Researcher: What is the target, and where does the binder sit?

Modeller: It is a gamma-glutamyl-gamma-aminobutyrate hydrolase family protein from Bacillota, possibly just one domain. The binder, a nanobody, lies across a site made of helices, strands and loops. All structures and binding outcomes here are computed, not measured.

Researcher: The target sequence is MKPIIGILPLFDEKKESYWMLPGYMKGIANAGGIPVMLPFIENIEDIKQLSENFDGFLFTGGPDIDPAYCHKVVSFC

The starting nanobody, numbered sequentially along its chain, is QVQLQESGGGLVQAGGSLRLSCAASERGAVIFAMGWFRQGPGKEREFAAAINVNRGGTYYADSVKGRFTISRDNDKNTVYLQMNSLKPDDTAVYYCAALALSPGGGGRPLNEYDYWGQGTQVTVSS

A model of the two together, with the target as the first chain:
């Protein structure tokens, strides 16, 4: 069973759109996980449900995916 | 917000054992991972162990694998680091750290854990 990893995107205010560089999703897929992009979520109870049903989470906006991030994601290394 | 409180550090002879605890309290955020980092004298802080608090998956640095065990208490938001077969090189300040999801949160730098405890000293004498 492949781990399911939720990915928190950036938001582009001019385009009013969520986005992320494709390297984030490709990196998770290459490591054997299923990447899932998430919206920003305001409801704490929805966040609790996601945390219980996903195998890990990744926040975008930093450097490209690096093997050292495995311990920060805790779910697919 | 998340607050982390470590306990259990101290002085121990080489070959001995210690158990560290980290109690977490969260308000307006949901912790999904907790872990331990350590910083020895004159060294950079390094990863030691981590656990997914919901799924229980564990991860260890090579330098501690087989000697350290991270675990959790499901009901108390507490994680433990059982340290066996301690060596003088394990002497360090041990920090508890956590990753959390927050309402309205999105992308941000991912090079660091979000929340950190004050640290607890572990000293292993020869």
């Amino acid at each position: 069973m492949k781990p399911i990893i939720g990915i928190l995107p950036l938001f582009d205010e001019k385009k009013e759109s969520y986005w992320m560089l494709p390297g984030y999703m490709k990196g998770i897929a290459n490591a054997g996980g299923i990447p899932v992009m998430l919206p920003f979520i305001e409801n704490i109870e929805d966040i609790k449900q996601l945390s219980e049903n996903f195998d890990g989470f990744l926040f975008t906006g930093g450097p490209d995916i690096d093997p050292a991030y495995c311990h920060k994601v805790v779910s697919f290394c | 917000q998340v607050q982390l409180q470590e306990s259990g550090g101290g002085l121990v002879q080489a070959g001995g054992s210690l158990r560290l605890s980290c109690a977490a309290s969260e308000r307006g955020a949901v912790i999904f991972a907790m872990g331990w980092f350590r910083q020895g004298p004159g060294k950079e802080r390094e990863f030691a162990a981590a656990i997914n608090v919901n799924r229980g998956g564990t991860y260890y640095a090579d330098s501690v694998k087989g000697r350290f065990t991270i675990s959790r208490d499901n009901d108390k938001n507490t994680v433990y680091l059982q340290m066996n077969s301690l060596k003088p090189d394990d002497t360090a300040v041990y920090y508890c750290a956590a990753l959390a999801l927050s309402p309205g949160g999105g992308g941000r730098p991912l090079n660091e854990y979000d929340y950190w405890g004050q640290g607890t000293q572990v000293t292993v004498s020869s």

Every mutation is in the nanobody. In CDR1, Phe32 rests on the target's Phe57 and Phe59. Does Phe32Gly favour or disfavour the complex?

Modeller: It is predicted to disfavour it strongly, and no reliable pose emerges. Glycine probably leaves those aromatic rings without a partner.

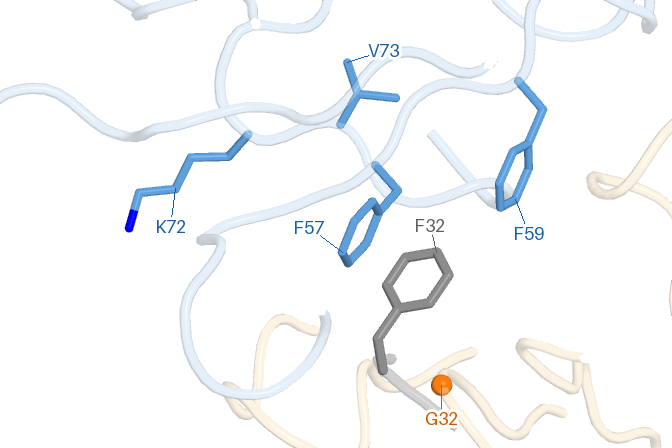
Phe32Gly, with the old side chain gray, the new residue orange, and target residues including Phe57 and Phe59 blue. Throughout, dashed lines are the polar contacts of just the one model drawn; the text follows the consensus of the predictions, so the two can differ.

Researcher: Gly105 in CDR3 grazes the target's Leu8 and Phe40. How would you characterise Gly105Ala?

Modeller: Predicted binding is about unchanged, so the parent sequence, our best so far, stays. Alanine grazes the same residues, suggesting that a methyl group fits this pose but adds little.

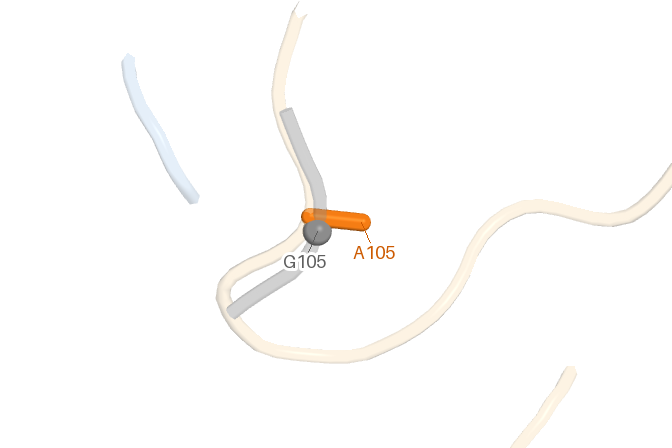
Gly105Ala, with no target residue near enough to draw.

Researcher: Arg108 in CDR3 lies against the target's Phe59 and makes a backbone hydrogen bond with its Thr60. What affinity change is expected for Arg108Asn?

Modeller: A predicted increase, so this becomes the parent sequence. Asparagine only brushes Phe59, but the pose shifts: the binder's Pro109 meets the target's Thr60 and Gly61, and its Tyr59 moves from the target's Val74 to Phe76. The shorter side chain may let the loop settle better.

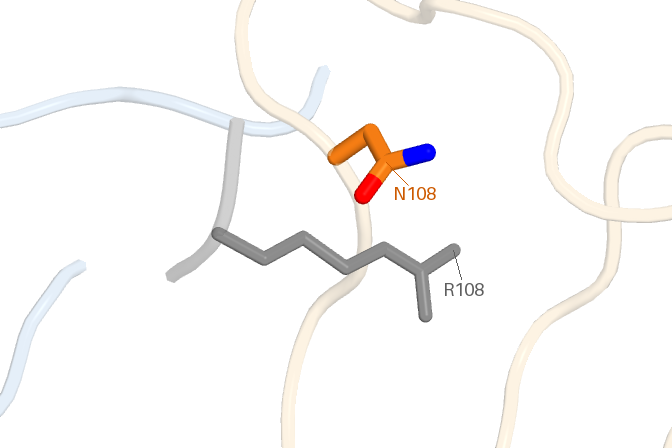
Arg108Asn, with the old binder laid onto the new pose and no target residue near enough to draw.

Researcher: Leu101 in CDR3 nestles among the target's Ile47, Phe57 and Phe59. What is the expected outcome of Leu101Trp?

Modeller: Probably much diminished binding. Tryptophan also reaches the target's Leu8, Leu38, Ile41 and Leu50, but the binder's Asn54 loses its hydrogen bond to the target's Ser51, and CDR3 loses packing elsewhere. The bulky ring seems to disturb the surrounding fit.

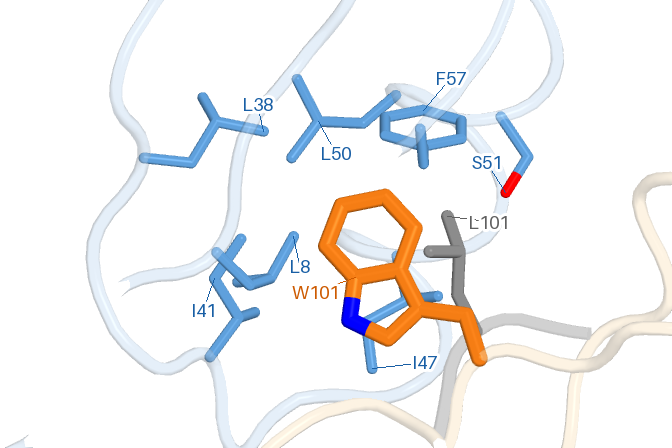
Leu101Trp amid target residues including Leu8, Ile47 and Phe57.

Researcher: Ser102 in CDR3 skims the target's Ile41 and Ile47. Does Ser102Thr reduce affinity?

Modeller: No, predicted affinity seems steady, and the parent sequence stays. Threonine makes the same light contacts, so its extra methyl apparently contributes little.

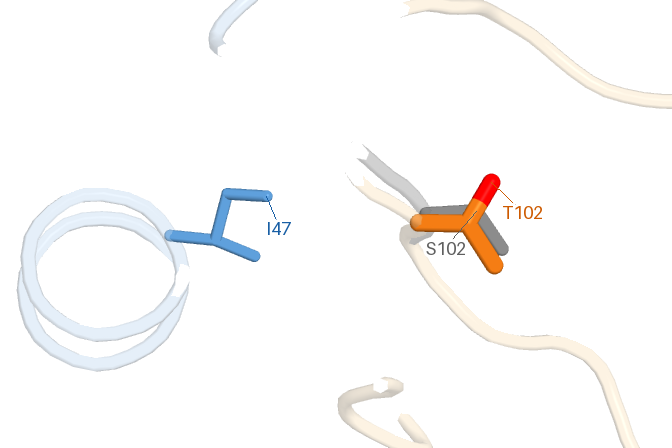
Ser102Thr beside the target's Ile47.

Researcher: Pro109 in CDR3 sits on the target's Thr60 and Gly61. Does Pro109Ser compromise binding relative to the parent sequence?

Modeller: Yes, severely, in the prediction. Serine finds no lasting contact, the pose shifts, and the binder's Leu110 loses its backbone bond to the target's Phe59 and its packing on Ile65 and Cys70. Proline's rigidity probably holds this stretch in place.

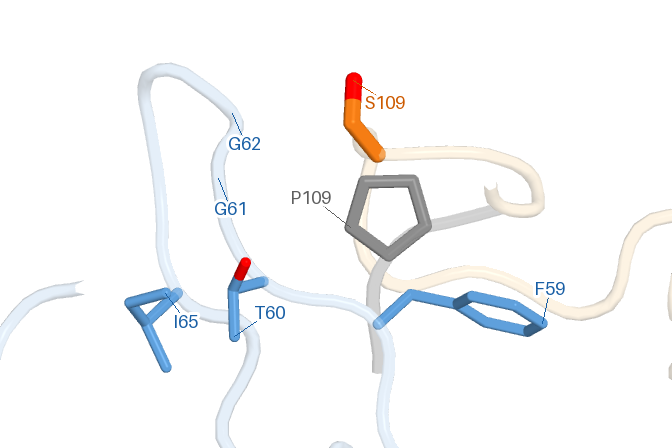
Pro109Ser near the target's Thr60, Gly61 and Ile65.

Researcher: Back to Phe32, on the target's Phe57 and Phe59. Is complex formation favoured by Phe32Val?

Modeller: It is strongly disfavoured in the model. Valine keeps Phe57 but loses Phe59. It is hydrophobic, but probably too short to span both rings.

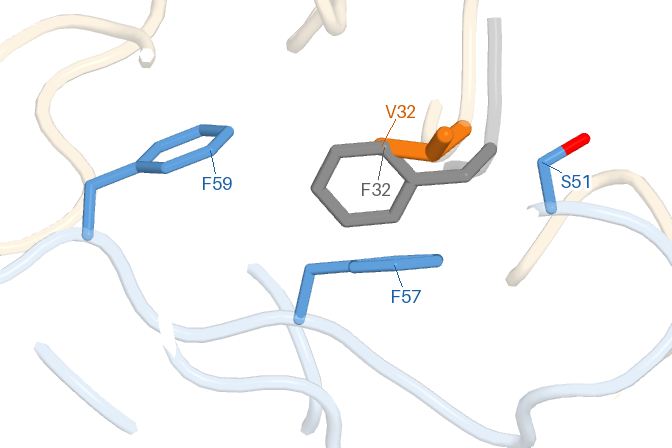
Phe32Val with the target's Ser51, Phe57 and Phe59.

Researcher: Asn52 in CDR2 hydrogen-bonds to the backbone of the target's Asp55. How does Asn52Gly fare?

Modeller: Predicted binding is badly impaired. Glycine has no stable contact with the target, and the missing amide bond is the likely cost.

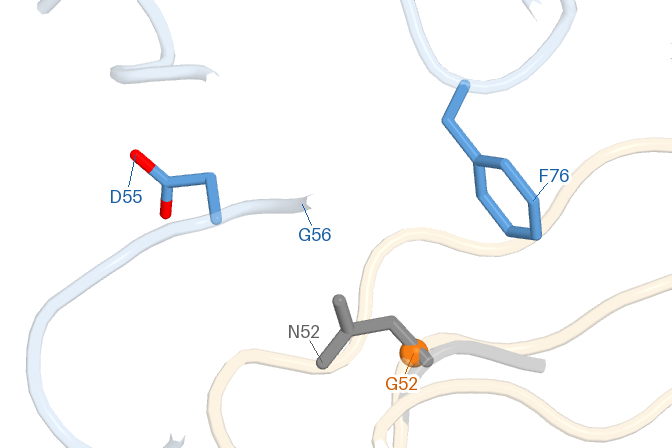
Asn52Gly near the target's Asp55, Gly56 and Phe76.

Researcher: Gly107 in CDR3 just brushes the target's Phe59. What affinity change do you expect from Gly107Tyr?

Modeller: A predicted decrease. Tyrosine merely grazes the target's Phe40 and the pose shifts, costing the binder's Pro109 its packing and Leu110 its backbone bond. The loop may need a small or flexible residue here.

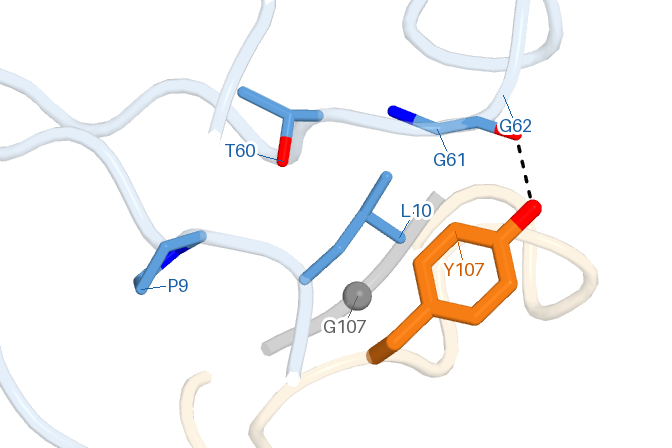
Gly107Tyr, with the old binder laid onto the new pose, near the target's Pro9, Leu10 and Thr60.

Researcher: Pro103 in CDR3 presses against the target's Glu42, Ile44 and Ile47. What is the likely result of Pro103Leu?

Modeller: Much weaker predicted binding, with no trustworthy pose. Proline plausibly supplies both a compact nonpolar surface and a bend that leucine cannot enforce.

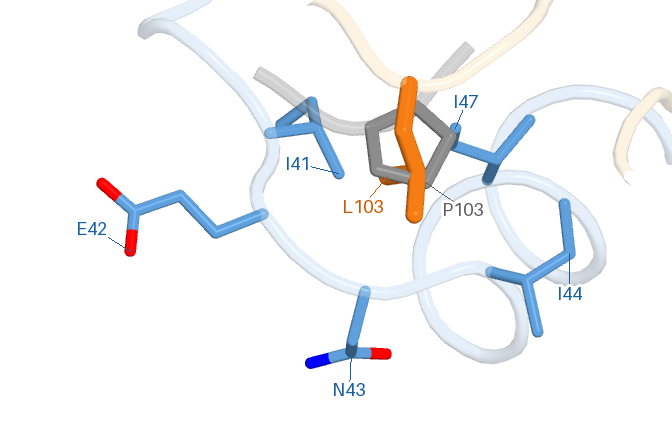
Pro103Leu by the target's Glu42, Ile44 and Ile47.

Researcher: In the current parent sequence, Gly105 grazes only the target's Phe40. Does Gly105Ala reduce affinity here?

Modeller: Yes, predicted affinity falls sharply. Alanine again skims the target's Leu8 and Phe40, but the pose shifts and the binder's Leu110 loses its backbone bond to the target's Phe59. Only Arg108Asn separates this round from the earlier neutral one, so the resettled loop may depend more on glycine.

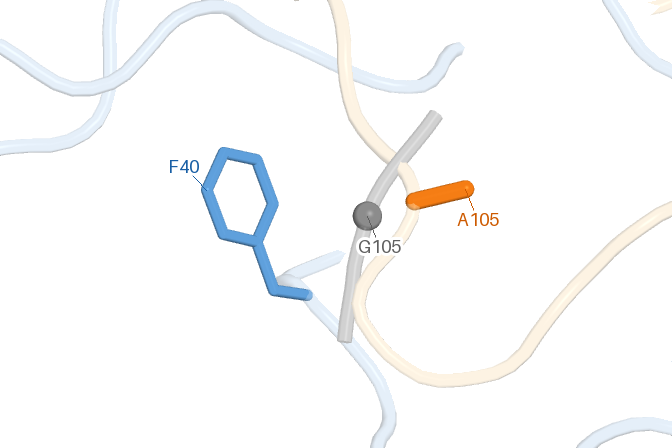
Gly105Ala beside the target's Phe40.

Researcher: Does Phe32Gln, replacing the ring that meets the target's Phe57 and Phe59, compromise binding?

Modeller: Yes, the model has it far worse. Glutamine keeps Phe57 and hydrogen-bonds to the target's Ser51, but loses Phe59, while the binder's Asn54 loses its own bond to Ser51. A polar contact seems a poor trade for aromatic packing.

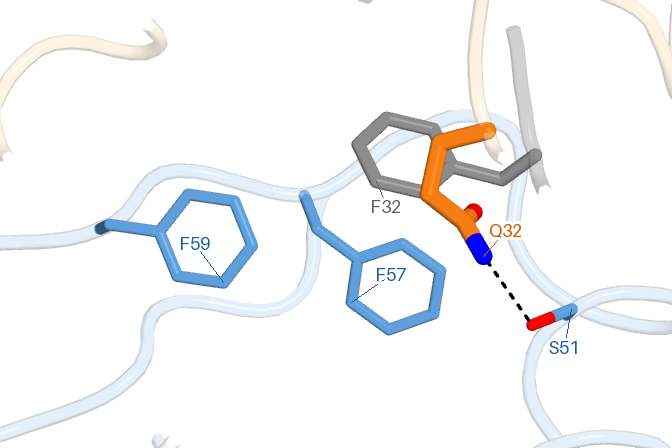
Phe32Gln with the target's Ser51, Phe57 and Phe59.

Researcher: Gly104 in CDR3 forms a backbone hydrogen bond with the target's Ile41. Does Gly104Ser favour or disfavour the complex?

Modeller: The prediction strongly disfavours it and gives no dependable pose. That bond may require a close approach or backbone angles that suit glycine.

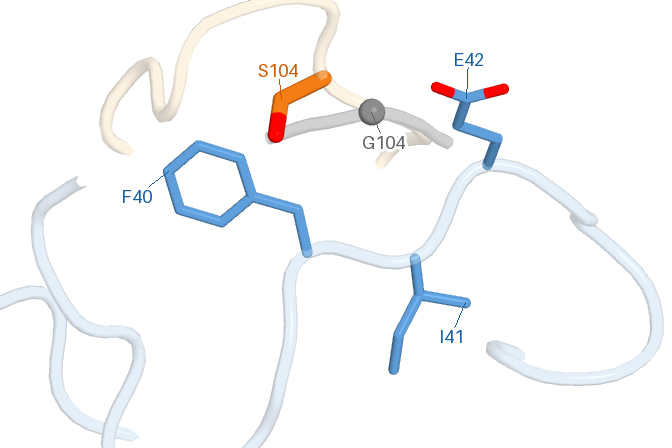
Gly104Ser near the target's Phe40, Ile41 and Glu42.

Researcher: Tyr113 in CDR3 has no persistent target contact. How would you characterise Tyr113Phe?

Modeller: Improved predicted binding, making this the parent sequence. Phenylalanine has no lasting contact either. Elsewhere, the binder's Asn52 gains packing and a backbone hydrogen bond at the target's Phe76, and its Arg55 switches from the target's Asn53 backbone to that of Glu52. The effect looks indirect, and the contacts don't explain why removing a hydroxyl causes it.

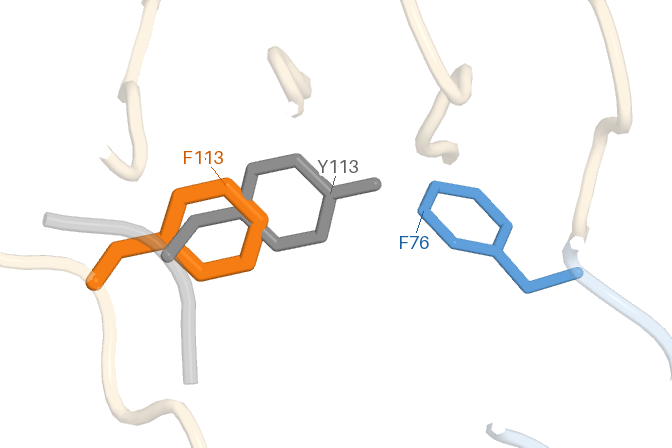
Tyr113Phe with the target's Phe76.

Researcher: Asn52 now bonds to the target backbone at Asp55 and Phe76, and leans on Phe76. What affinity change is expected for Asn52Met?

Modeller: A large predicted decrease. Methionine keeps the packing but loses the hydrogen bonds. As with glycine, the missing amide is the likely cause.

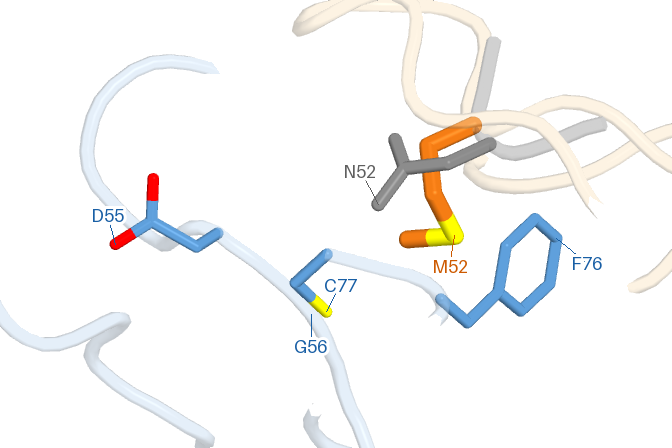
Asn52Met near the target's Asp55, Phe76 and Cys77.

Researcher: Gly57 in CDR2 lightly touches the target's Phe76. What should we expect from Gly57Ser?

Modeller: Probably unchanged binding, so it isn't kept. Serine contacts the target's Phe76 and Cys77 and bonds to the Cys77 backbone. Contacts at the chain's end, which may be mobile, could be worth little.

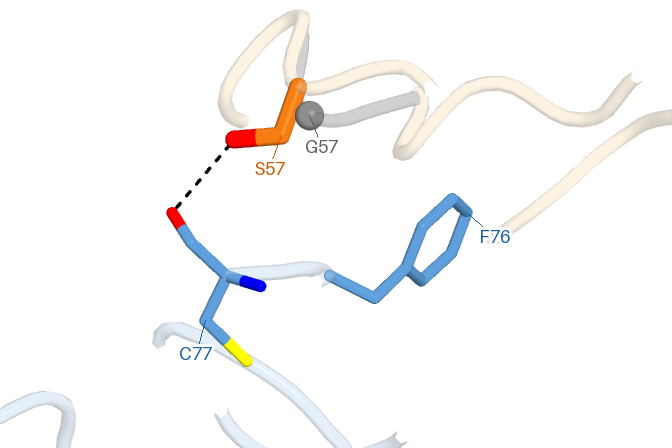
Gly57Ser beside the target's Phe76 and Cys77.

Researcher: Does Gly57Asn, at that same light contact with the target's Phe76, reduce affinity?

Modeller: No, modelled affinity holds steady, and the parent sequence stays. Asparagine also lies against the target's Phe76 and Cys77, so there seems to be room here but little reward.

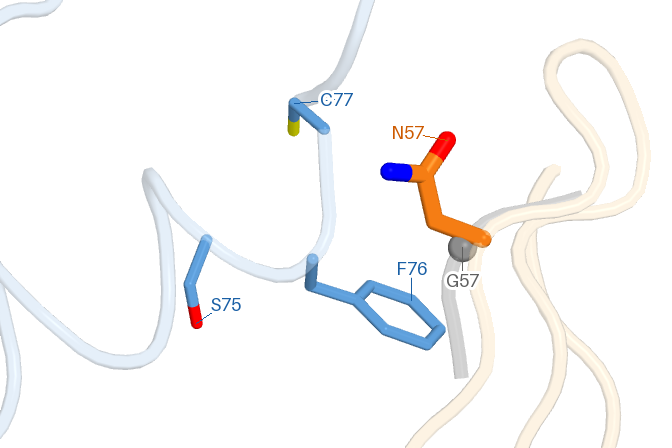
Gly57Asn beside the target's Ser75, Phe76 and Cys77.

Researcher: The binder's Tyr59, in CDR2, now rests against the target's Lys72. Does Tyr59Asp compromise binding?

Modeller: No, it is a predicted improvement and becomes the parent sequence. Aspartate forms a salt bridge with Lys72 and contacts the target's Phe76. Pairing with the lysine's positive charge probably gains more than packing against it.

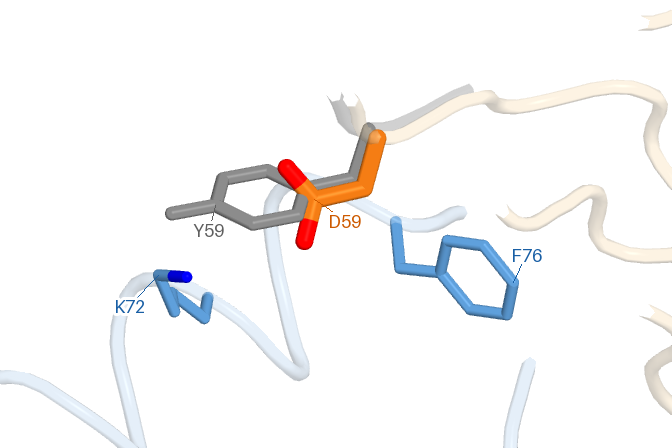
Tyr59Asp with the target's Lys72 and Phe76.

Researcher: Leu101 sits among the target's Ile47, Ser51, Phe57 and Phe59. Is complex formation favoured by Leu101Asn?

Modeller: It is predicted to be strongly disfavoured, with no credible pose. Asparagine is near leucine's size, but burying its amide among nonpolar residues is probably costly. Together with tryptophan, it suggests both size and hydrophobicity matter.

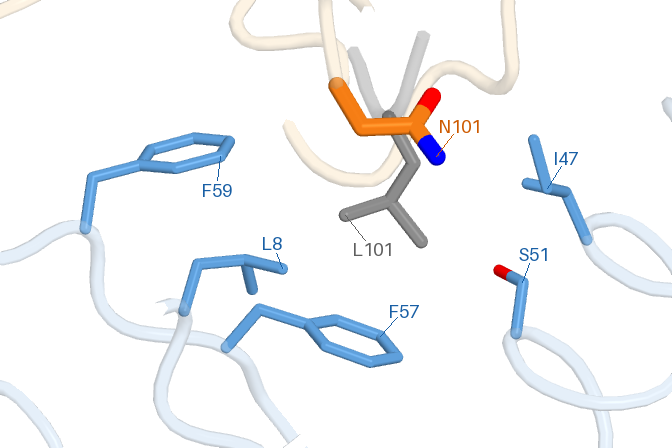
Leu101Asn, laid onto the earlier design's pose, among target residues including Ile47, Phe57 and Phe59.

Researcher: Which design is best overall?

Modeller: The one carrying Arg108Asn, Tyr113Phe and Tyr59Asp. It has a confidently modelled interface and far better predicted binding than the start.

Its sequence is QVQLQESGGGLVQAGGSLRLSCAASERGAVIFAMGWFRQGPGKEREFAAAINVNRGGTDYADSVKGRFTISRDNDKNTVYLQMNSLKPDDTAVYYCAALALSPGGGGNPLNEFDYWGQGTQVTVSS

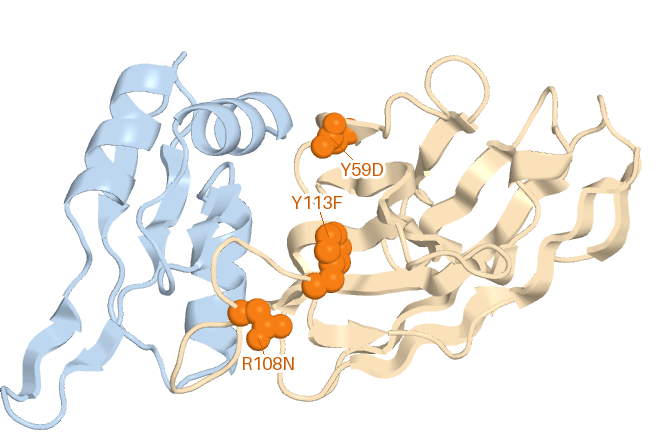
The final complex, with the target pale blue, the binder pale orange and the side chains that differ from the start as orange spheres.

Researcher: So what does this target want from a binder?

Modeller: The predictions favour covering its hydrophobic patch of Ile47, Phe57 and Phe59 with the binder's aromatic Phe32 and medium-sized, nonpolar Leu101. Around that, they favour an amide at binder position 52 to bond with the target backbone, and an acid at 59 facing the target's Lys72. In CDR3 they favour Pro103, Pro109 and glycines at 104, 105 and 107, probably for loop shape, along with Asn108 and Phe113, which seem to act indirectly. Binder positions 57 and 102 tolerate the modest changes tried, without gain.

They argue against smaller or polar replacements for Phe32, bulky or polar ones for Leu101, and giving up those prolines and glycines. Extra contacts alone do not guarantee better predicted binding, and a mutation tolerated in one parent sequence can be costly in the next.